Designing a minibinder against a TlpA family reductase

The surface our binder covers is made of strands, neighboring loops and the edges of helices, with both oily and polar groups on offer. It belongs to a TlpA family protein disulfide reductase from Chryseobacterium. Every structure and binding effect here is a computed prediction, and none has been measured at the bench.

Target sequence: MGTHFPIENYKNSEGKNFNSNDLKGKISFINFWSTHCEPCLEELPYLNKLKELSGETINFIAITYDSKEKVDQFLTKKPFNFQHITDSGQELKSYFTLLRNPMTFIVDKNGNIQEITGTIEETKFEILQKIVKESF

Starting binder: MSAFELLEEFYNYVKSSIRKAKRLGQDVSEAKRRLKRVKKIMKRLLSEVGKPSVLWKLGDEAANIYKLLNLSEKDESRALIMLIKLINKINQ

In silico complex, binder last:
């Protein structure tokens, strides 16, 4: 696709907006989810495995409408070892209804969207792990 | 591309998605009626570019159309990418 992923619309853990160049240099997997989303929970083992396979060569970011408090509580029960962006209701508003949970954006080293996929199941996982291995 | 051209591209893509569903045998009567709502929202955006509430309504009506269509997630994801491209342009 080649269009810029607007990471700068979101706030980092310090409450500051990301820089538009923060994703450059690495492929990024950006996952949109919520704590009340059953398909989101079902794909977590695949997401965690993809991160494990990549080491530190790929950015793994999870974005949710849910509050930091809800996400923190969720993480006490379920591993989800991504960088978490919470409280994103305002930032998601402009395209929220076309964005379905879960949805994963694959962003290239230039910060541009290359692919969007829905719930990751076994077949998609096999395809995605090849992308992760080839990014080395 | 201008914001106007990106809006037209988005509208034409949604319209082409409806035609694709019709060629695959689906009754698209309700989707066609909703497309008229998308066109009305486009006219507002041409006069009110950059207003989040109007842009949200465009996405909402498009999503309602895709919920009616028996198409792949790839077809809808392309519409989402076009909307993101428009948002990026408006925020320049």

The binder has 92 residues and meets the target with helices 3 and 4. Each variant makes changes to the incumbent, the best design so far, and is compared with it.

Problem. Binder A62, in helix 3, rests on target L98, and K85, in helix 4, grazes target T3. Would A62V with K85R be a step backward?

Solution. No, the prediction is more like standing still, and the incumbent stays. V62 still meets L98 and R85 leans on T3. Both changes preserve the side chain's character, which may explain the tie.

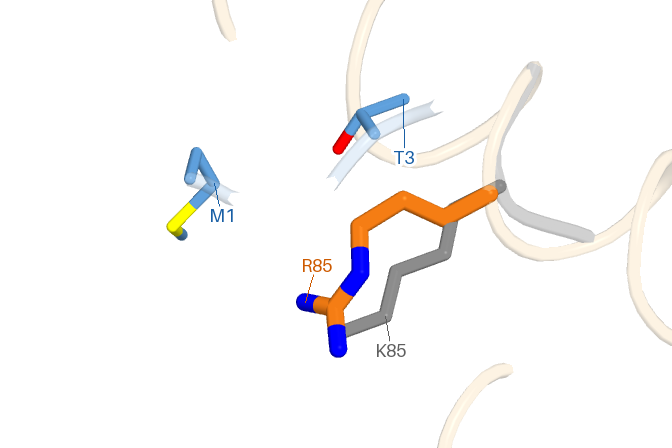
K85R near target M1 and T3, with the old side chain gray, the new one orange and target residues blue. Each close-up shows one of several predicted models, with close polar atoms joined by dashes; the description keeps to bonds found in a majority of the models.

Problem. In helix 4, binder E76 forms a salt bridge with target R100, and S77 touches target I116. I hope you don't mind my asking, but does E76L with S77E reduce the binder's hold?

Solution. No, the predicted hold is about the same, and neither change is kept. L76 lies against target L98 and R100, while E77 still touches I116. Nonpolar contact may make up for the lost salt bridge.

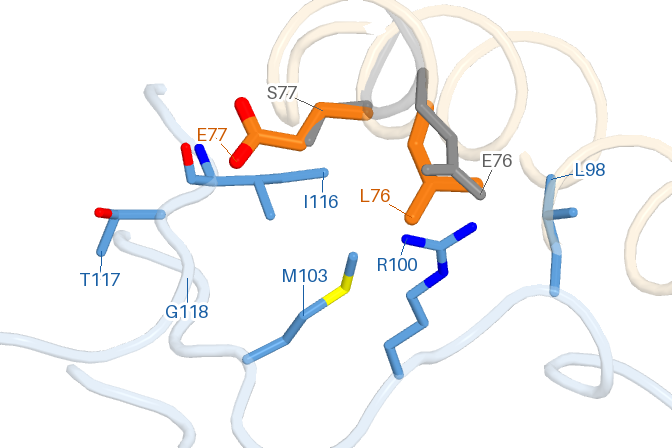
E76L and S77E near target L98, R100 and I116.

Problem. Also in helix 4, binder A79 brushes target L98, while L80 nestles among target L98, M103 and I116. Does A79S with L80Y disrupt association?

Solution. Yes, modelled association suffers. S79 has no lasting contact, Y80 keeps only M103, and the binder shifts. Tyrosine may fit poorly where leucine sat, though the serine could share the blame.

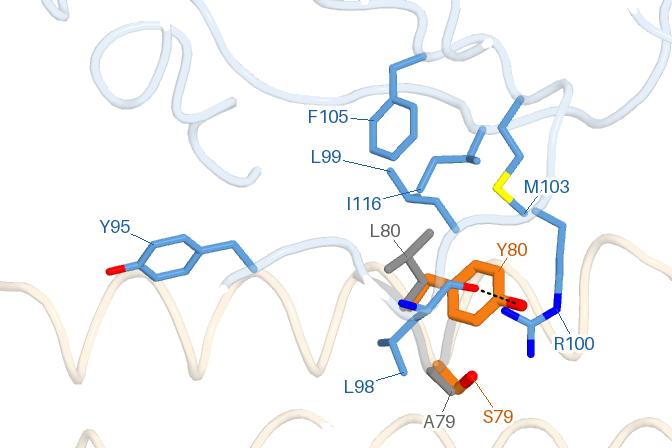
L80Y and A79S near target L98, M103 and I116.

Problem. Binder E73, in helix 4, hydrogen-bonds to the backbone of target G118 and pairs with target K124. Would E73K be a step backward?

Solution. Yes, predicted binding worsens. K73 finds no stable partner. A positive charge probably suits neither the nearby target lysine nor the backbone bond that glutamate made.

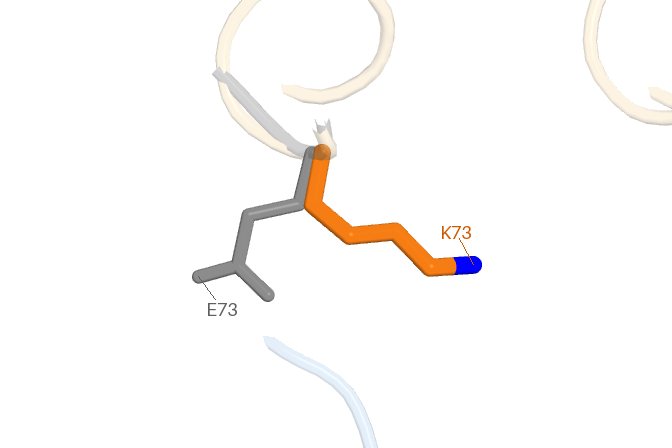
E73K, with the earlier binder superimposed on the new pose and no target residue near enough to draw.

Problem. Return to binder A62, on target L98, and L80, among target L98, M103 and I116. Does A62P with L80D loosen the hold?

Solution. Yes, the predicted hold is greatly reduced. P62 loses contact, and D80 trades the oily cluster for a salt bridge with target R100. Proline tends to disturb helices and aspartate suits oily surfaces poorly, so either could be responsible.

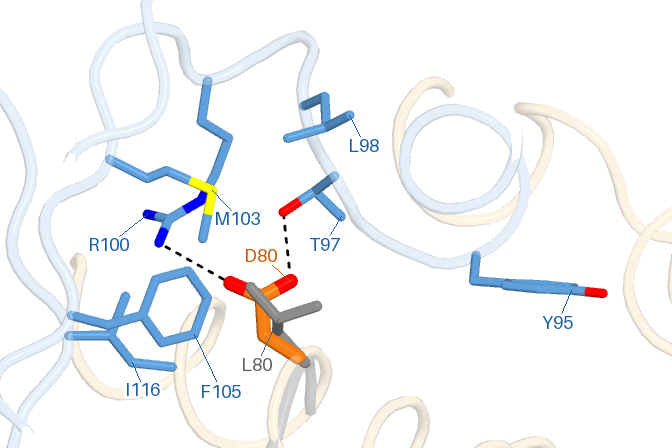
L80D near target L98, R100, M103 and I116.

Problem. Binder S47, in helix 2, has no regular contact with the target. Does S47K disrupt association?

Solution. No, computed association is essentially unaffected, and the incumbent stays. K47 makes no lasting contact either, presumably because it lies outside the interface.

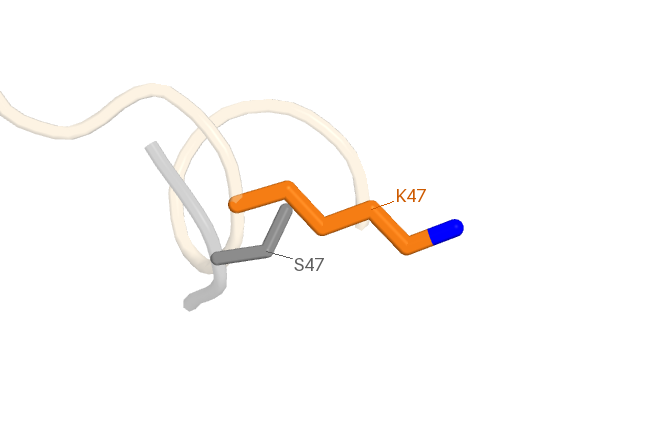
S47K, with no target residue near enough to draw.

Problem. Binder E73 engages target G118 and K124, and L80 sits in its oily cluster. Would E73D with L80F be a step backward?

Solution. Yes, predicted binding worsens sharply. The binder cannot be placed with confidence, so there are no new contacts to trust. Aspartate may be too short, phenylalanine too bulky, or both.

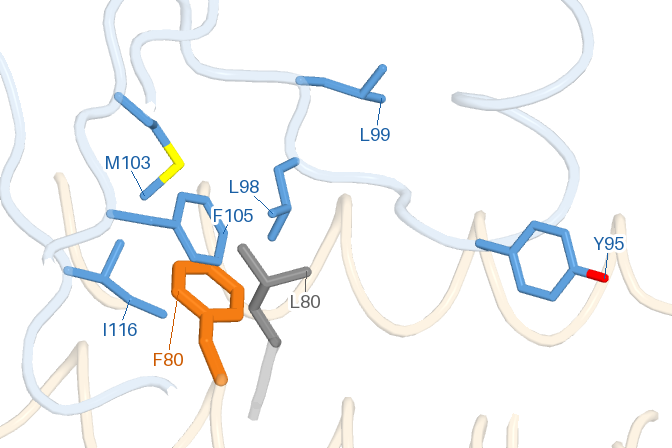
L80F near target L98, M103 and I116.

Problem. Binder D60, in helix 3, skims target T97, and L83, in helix 4, rests on target L98. May I ask whether D60N with L83E reduces the hold?

Solution. No, the predicted hold becomes firmer, and this variant is the new incumbent. N60 still only skims T97. E83 lies along target F96, T97 and L98, hydrogen-bonding to T97's side chain and the backbone of T97 and L98. Glutamate plausibly satisfies this loop's polar groups as leucine cannot, although the two changes are not tested apart.

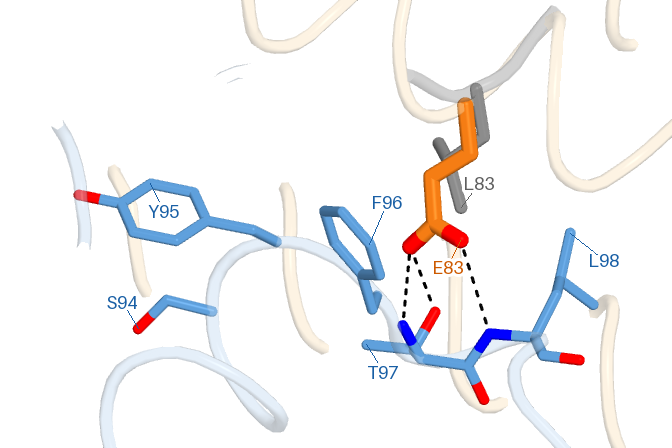
L83E beside target F96, T97 and L98.

Problem. Binder W56, in helix 3, now only grazes target K93, S94 and T97, and N91, in helix 4, grazes target N9 and Y95. Does W56E with N91Y disrupt association?

Solution. No, modelled association is little changed, and neither change is kept. E56 settles against K93 and S94, and Y91 against Y95, while binder A63 leaves target L98. Gains and losses may cancel.

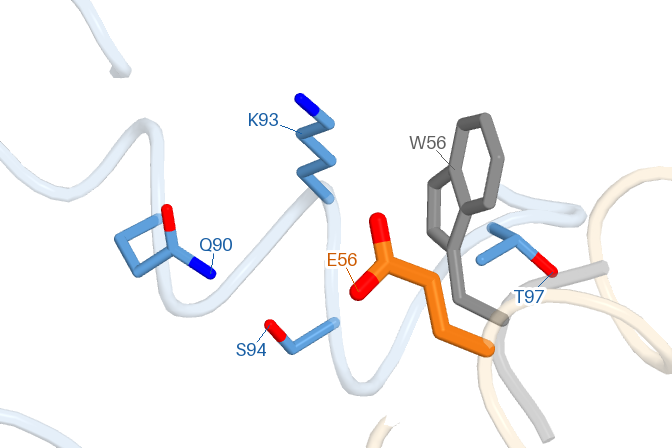
W56E near target K93, S94 and T97.

Problem. Binder E83 bonds to the target's T97 and L98, and K85 touches target T3. Would E83K with K85M be a step backward?

Solution. Yes, a long one in the prediction, which yields no reliable placement. Lysine cannot accept hydrogen bonds as glutamate does, a likely cause, though K85M may contribute.

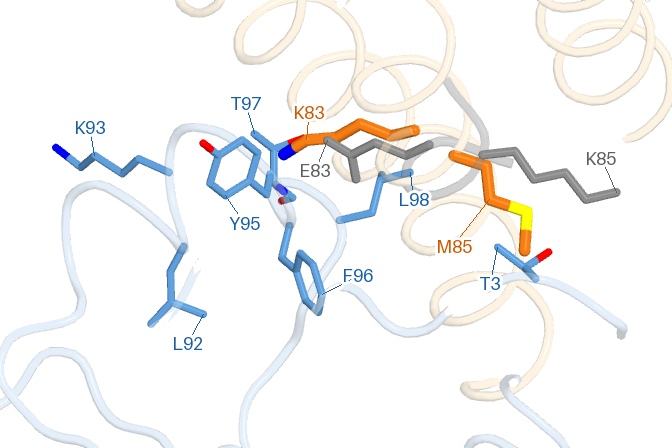
E83K and K85M near target T3, T97 and L98, with the variant superimposed on the earlier design's pose.

Problem. Binder I87, in helix 4, leans on target Y95. Does I87K reduce the hold?

Solution. No, the computed hold becomes firmer, and I87K joins the incumbent. K87 keeps the Y95 contact and hydrogen-bonds to target T97 and the backbone of S94 and Y95. Binder N60 also bonds to T97 now. Lysine seems to serve twice, with an oily stem for the ring and an amine for nearby oxygens.

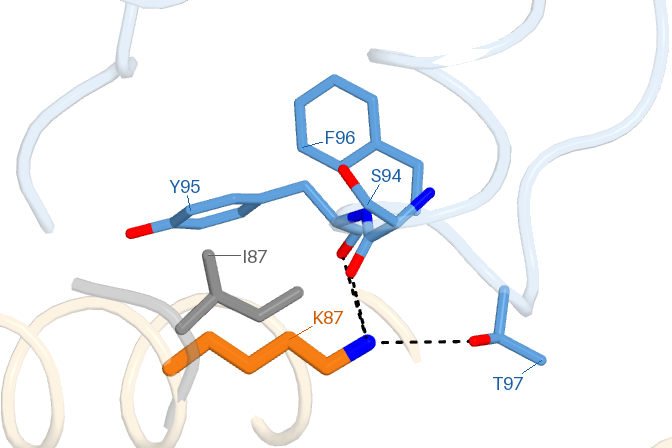
I87K beside target S94, Y95 and T97.

Problem. Binder N88, in helix 4, hydrogen-bonds to target T3, Y95 and the backbone of H4. Does N88L disrupt association?

Solution. Yes, association is predicted to suffer. L88 touches H4 and Y95, but its side chain cannot hydrogen-bond. These partners apparently prefer an amide to a hydrocarbon of similar size.

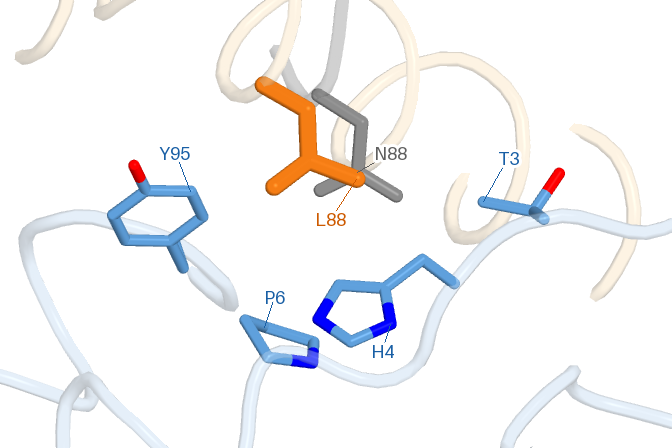
N88L near target T3, H4 and Y95.

Problem. In helix 4, binder I81 contacts target I116, and K85 contacts target T3. Would I81V with K85W be a step backward?

Solution. Yes, modelled binding worsens. V81 touches I116 and target M1, and W85 stays on T3, so the local contacts do not explain the decline. Elsewhere, binder N60 and A63 let go of target T97.

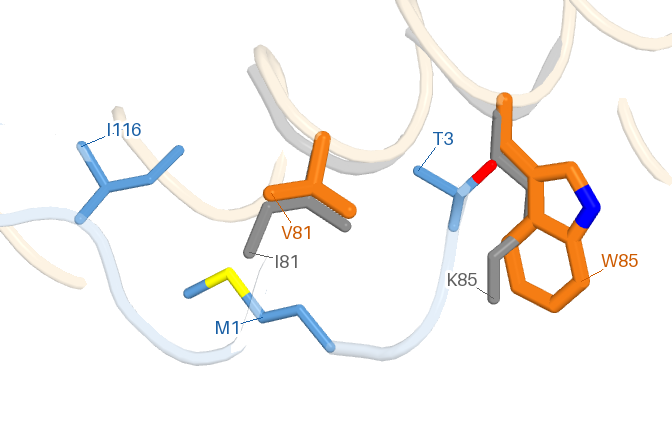
I81V and K85W near target M1, T3 and I116.

Problem. Binder A79 only brushes target L98. If you'll forgive the question, does A79V reduce the hold?

Solution. Yes, the predicted hold is reduced. V79 meets L98 more fully, but binder L80 loses touch with target L99. The branched side chain may crowd its neighbor or suit the helix less well than alanine.

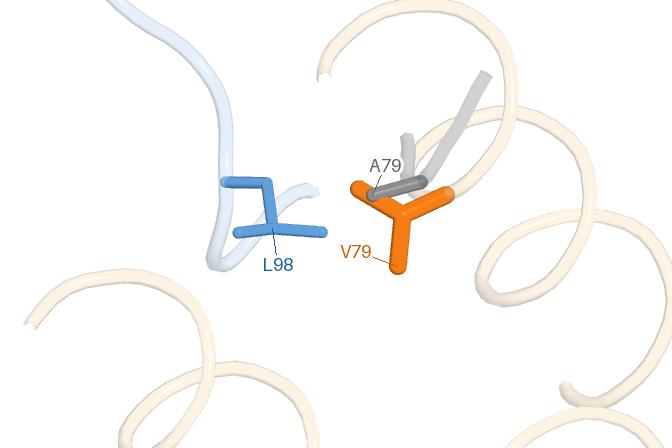
A79V beside target L98.

Problem. Binder L6, in helix 1, makes no lasting target contact, while E83 bonds to target T97 and L98. Does L6K with E83I disrupt association?

Solution. Yes, computed association is severely disrupted. K6 stays clear of the target, and I83 merely grazes target Y95 and L98. The lost hydrogen bonds probably matter, and K6 might also unsettle the binder's fold.

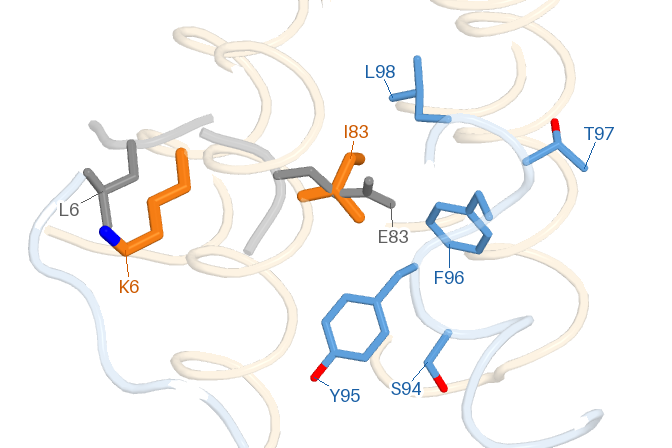
E83I and L6K, with target Y95, T97 and L98 among the residues shown.

Problem. Binder A63, in helix 3, rests on target T97 and L98, the same residues that E83 bonds to. Would A63N with E83I be a step backward?

Solution. Yes, predicted binding worsens. N63 keeps its contacts and hydrogen-bonds to target R100 and the T97 backbone, while I83 rests on target Y95. The new bonds apparently cannot replace glutamate's.

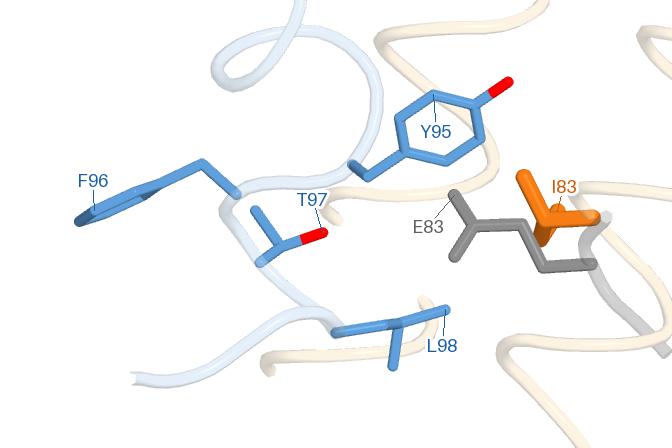
E83I near target Y95, T97 and L98.

Problem. Binder N64, in helix 3, skims target T97, and E76 pairs with target R100. Does N64D with E76W reduce the hold?

Solution. No, the predicted hold becomes firmer, and both changes are kept. D64 still only skims T97. W76 spreads over target L98, R100 and M103 and hydrogen-bonds to the L98 backbone. Tryptophan offers a broad face and a donor that the earlier leucine lacked, a plausible advantage, though N64D may share the credit.

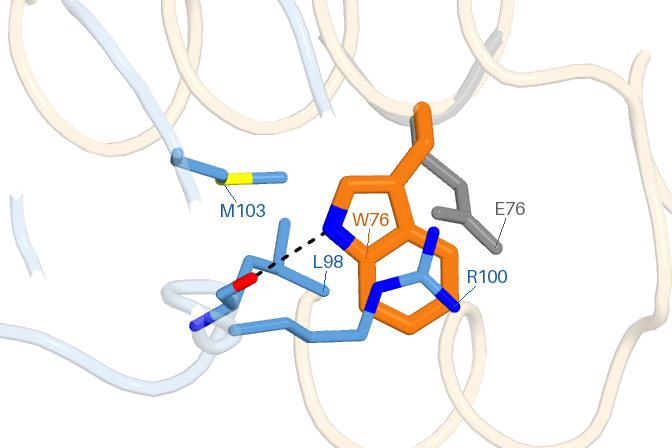
E76W against target L98, R100 and M103.

This last incumbent is the best design. It carries D60N, N64D, E76W, L83E and I87K, has a confidently modelled interface, and is predicted to bind far better than the start.

Final binder: MSAFELLEEFYNYVKSSIRKAKRLGQDVSEAKRRLKRVKKIMKRLLSEVGKPSVLWKLGNEAADIYKLLNLSEKDWSRALIMEIKLKNKINQ

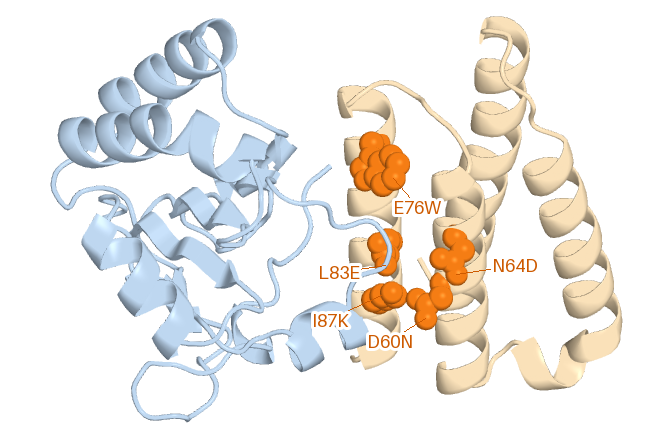
The final complex, with the target pale blue, the binder pale orange and the side chains that differ from the start as orange spheres.

So what does this target want? The predictions favor an oily center on binder helix 4, with leucine at 80 against target F96, L98, M103, F105 and I116, flanked by I81, I84 and a broad tryptophan at 76. Around it they favor well-placed polar groups: glutamate at 83 and lysine at 87 for the target's stretch from Y95 to L98, asparagine at 88 for target T3, H4 and Y95, and glutamate at 73 for target G118 and K124. Helix 3 supports these, with binder N60, A63, Y66 and K67 lining target T97 and L98.

The predictions argue against lysine at binder position 73, leucine at 88 and valine at 79. They also discourage aromatic or acidic residues at 80, lysine or isoleucine at 83, and proline at 62, although each of those is seen only alongside another change.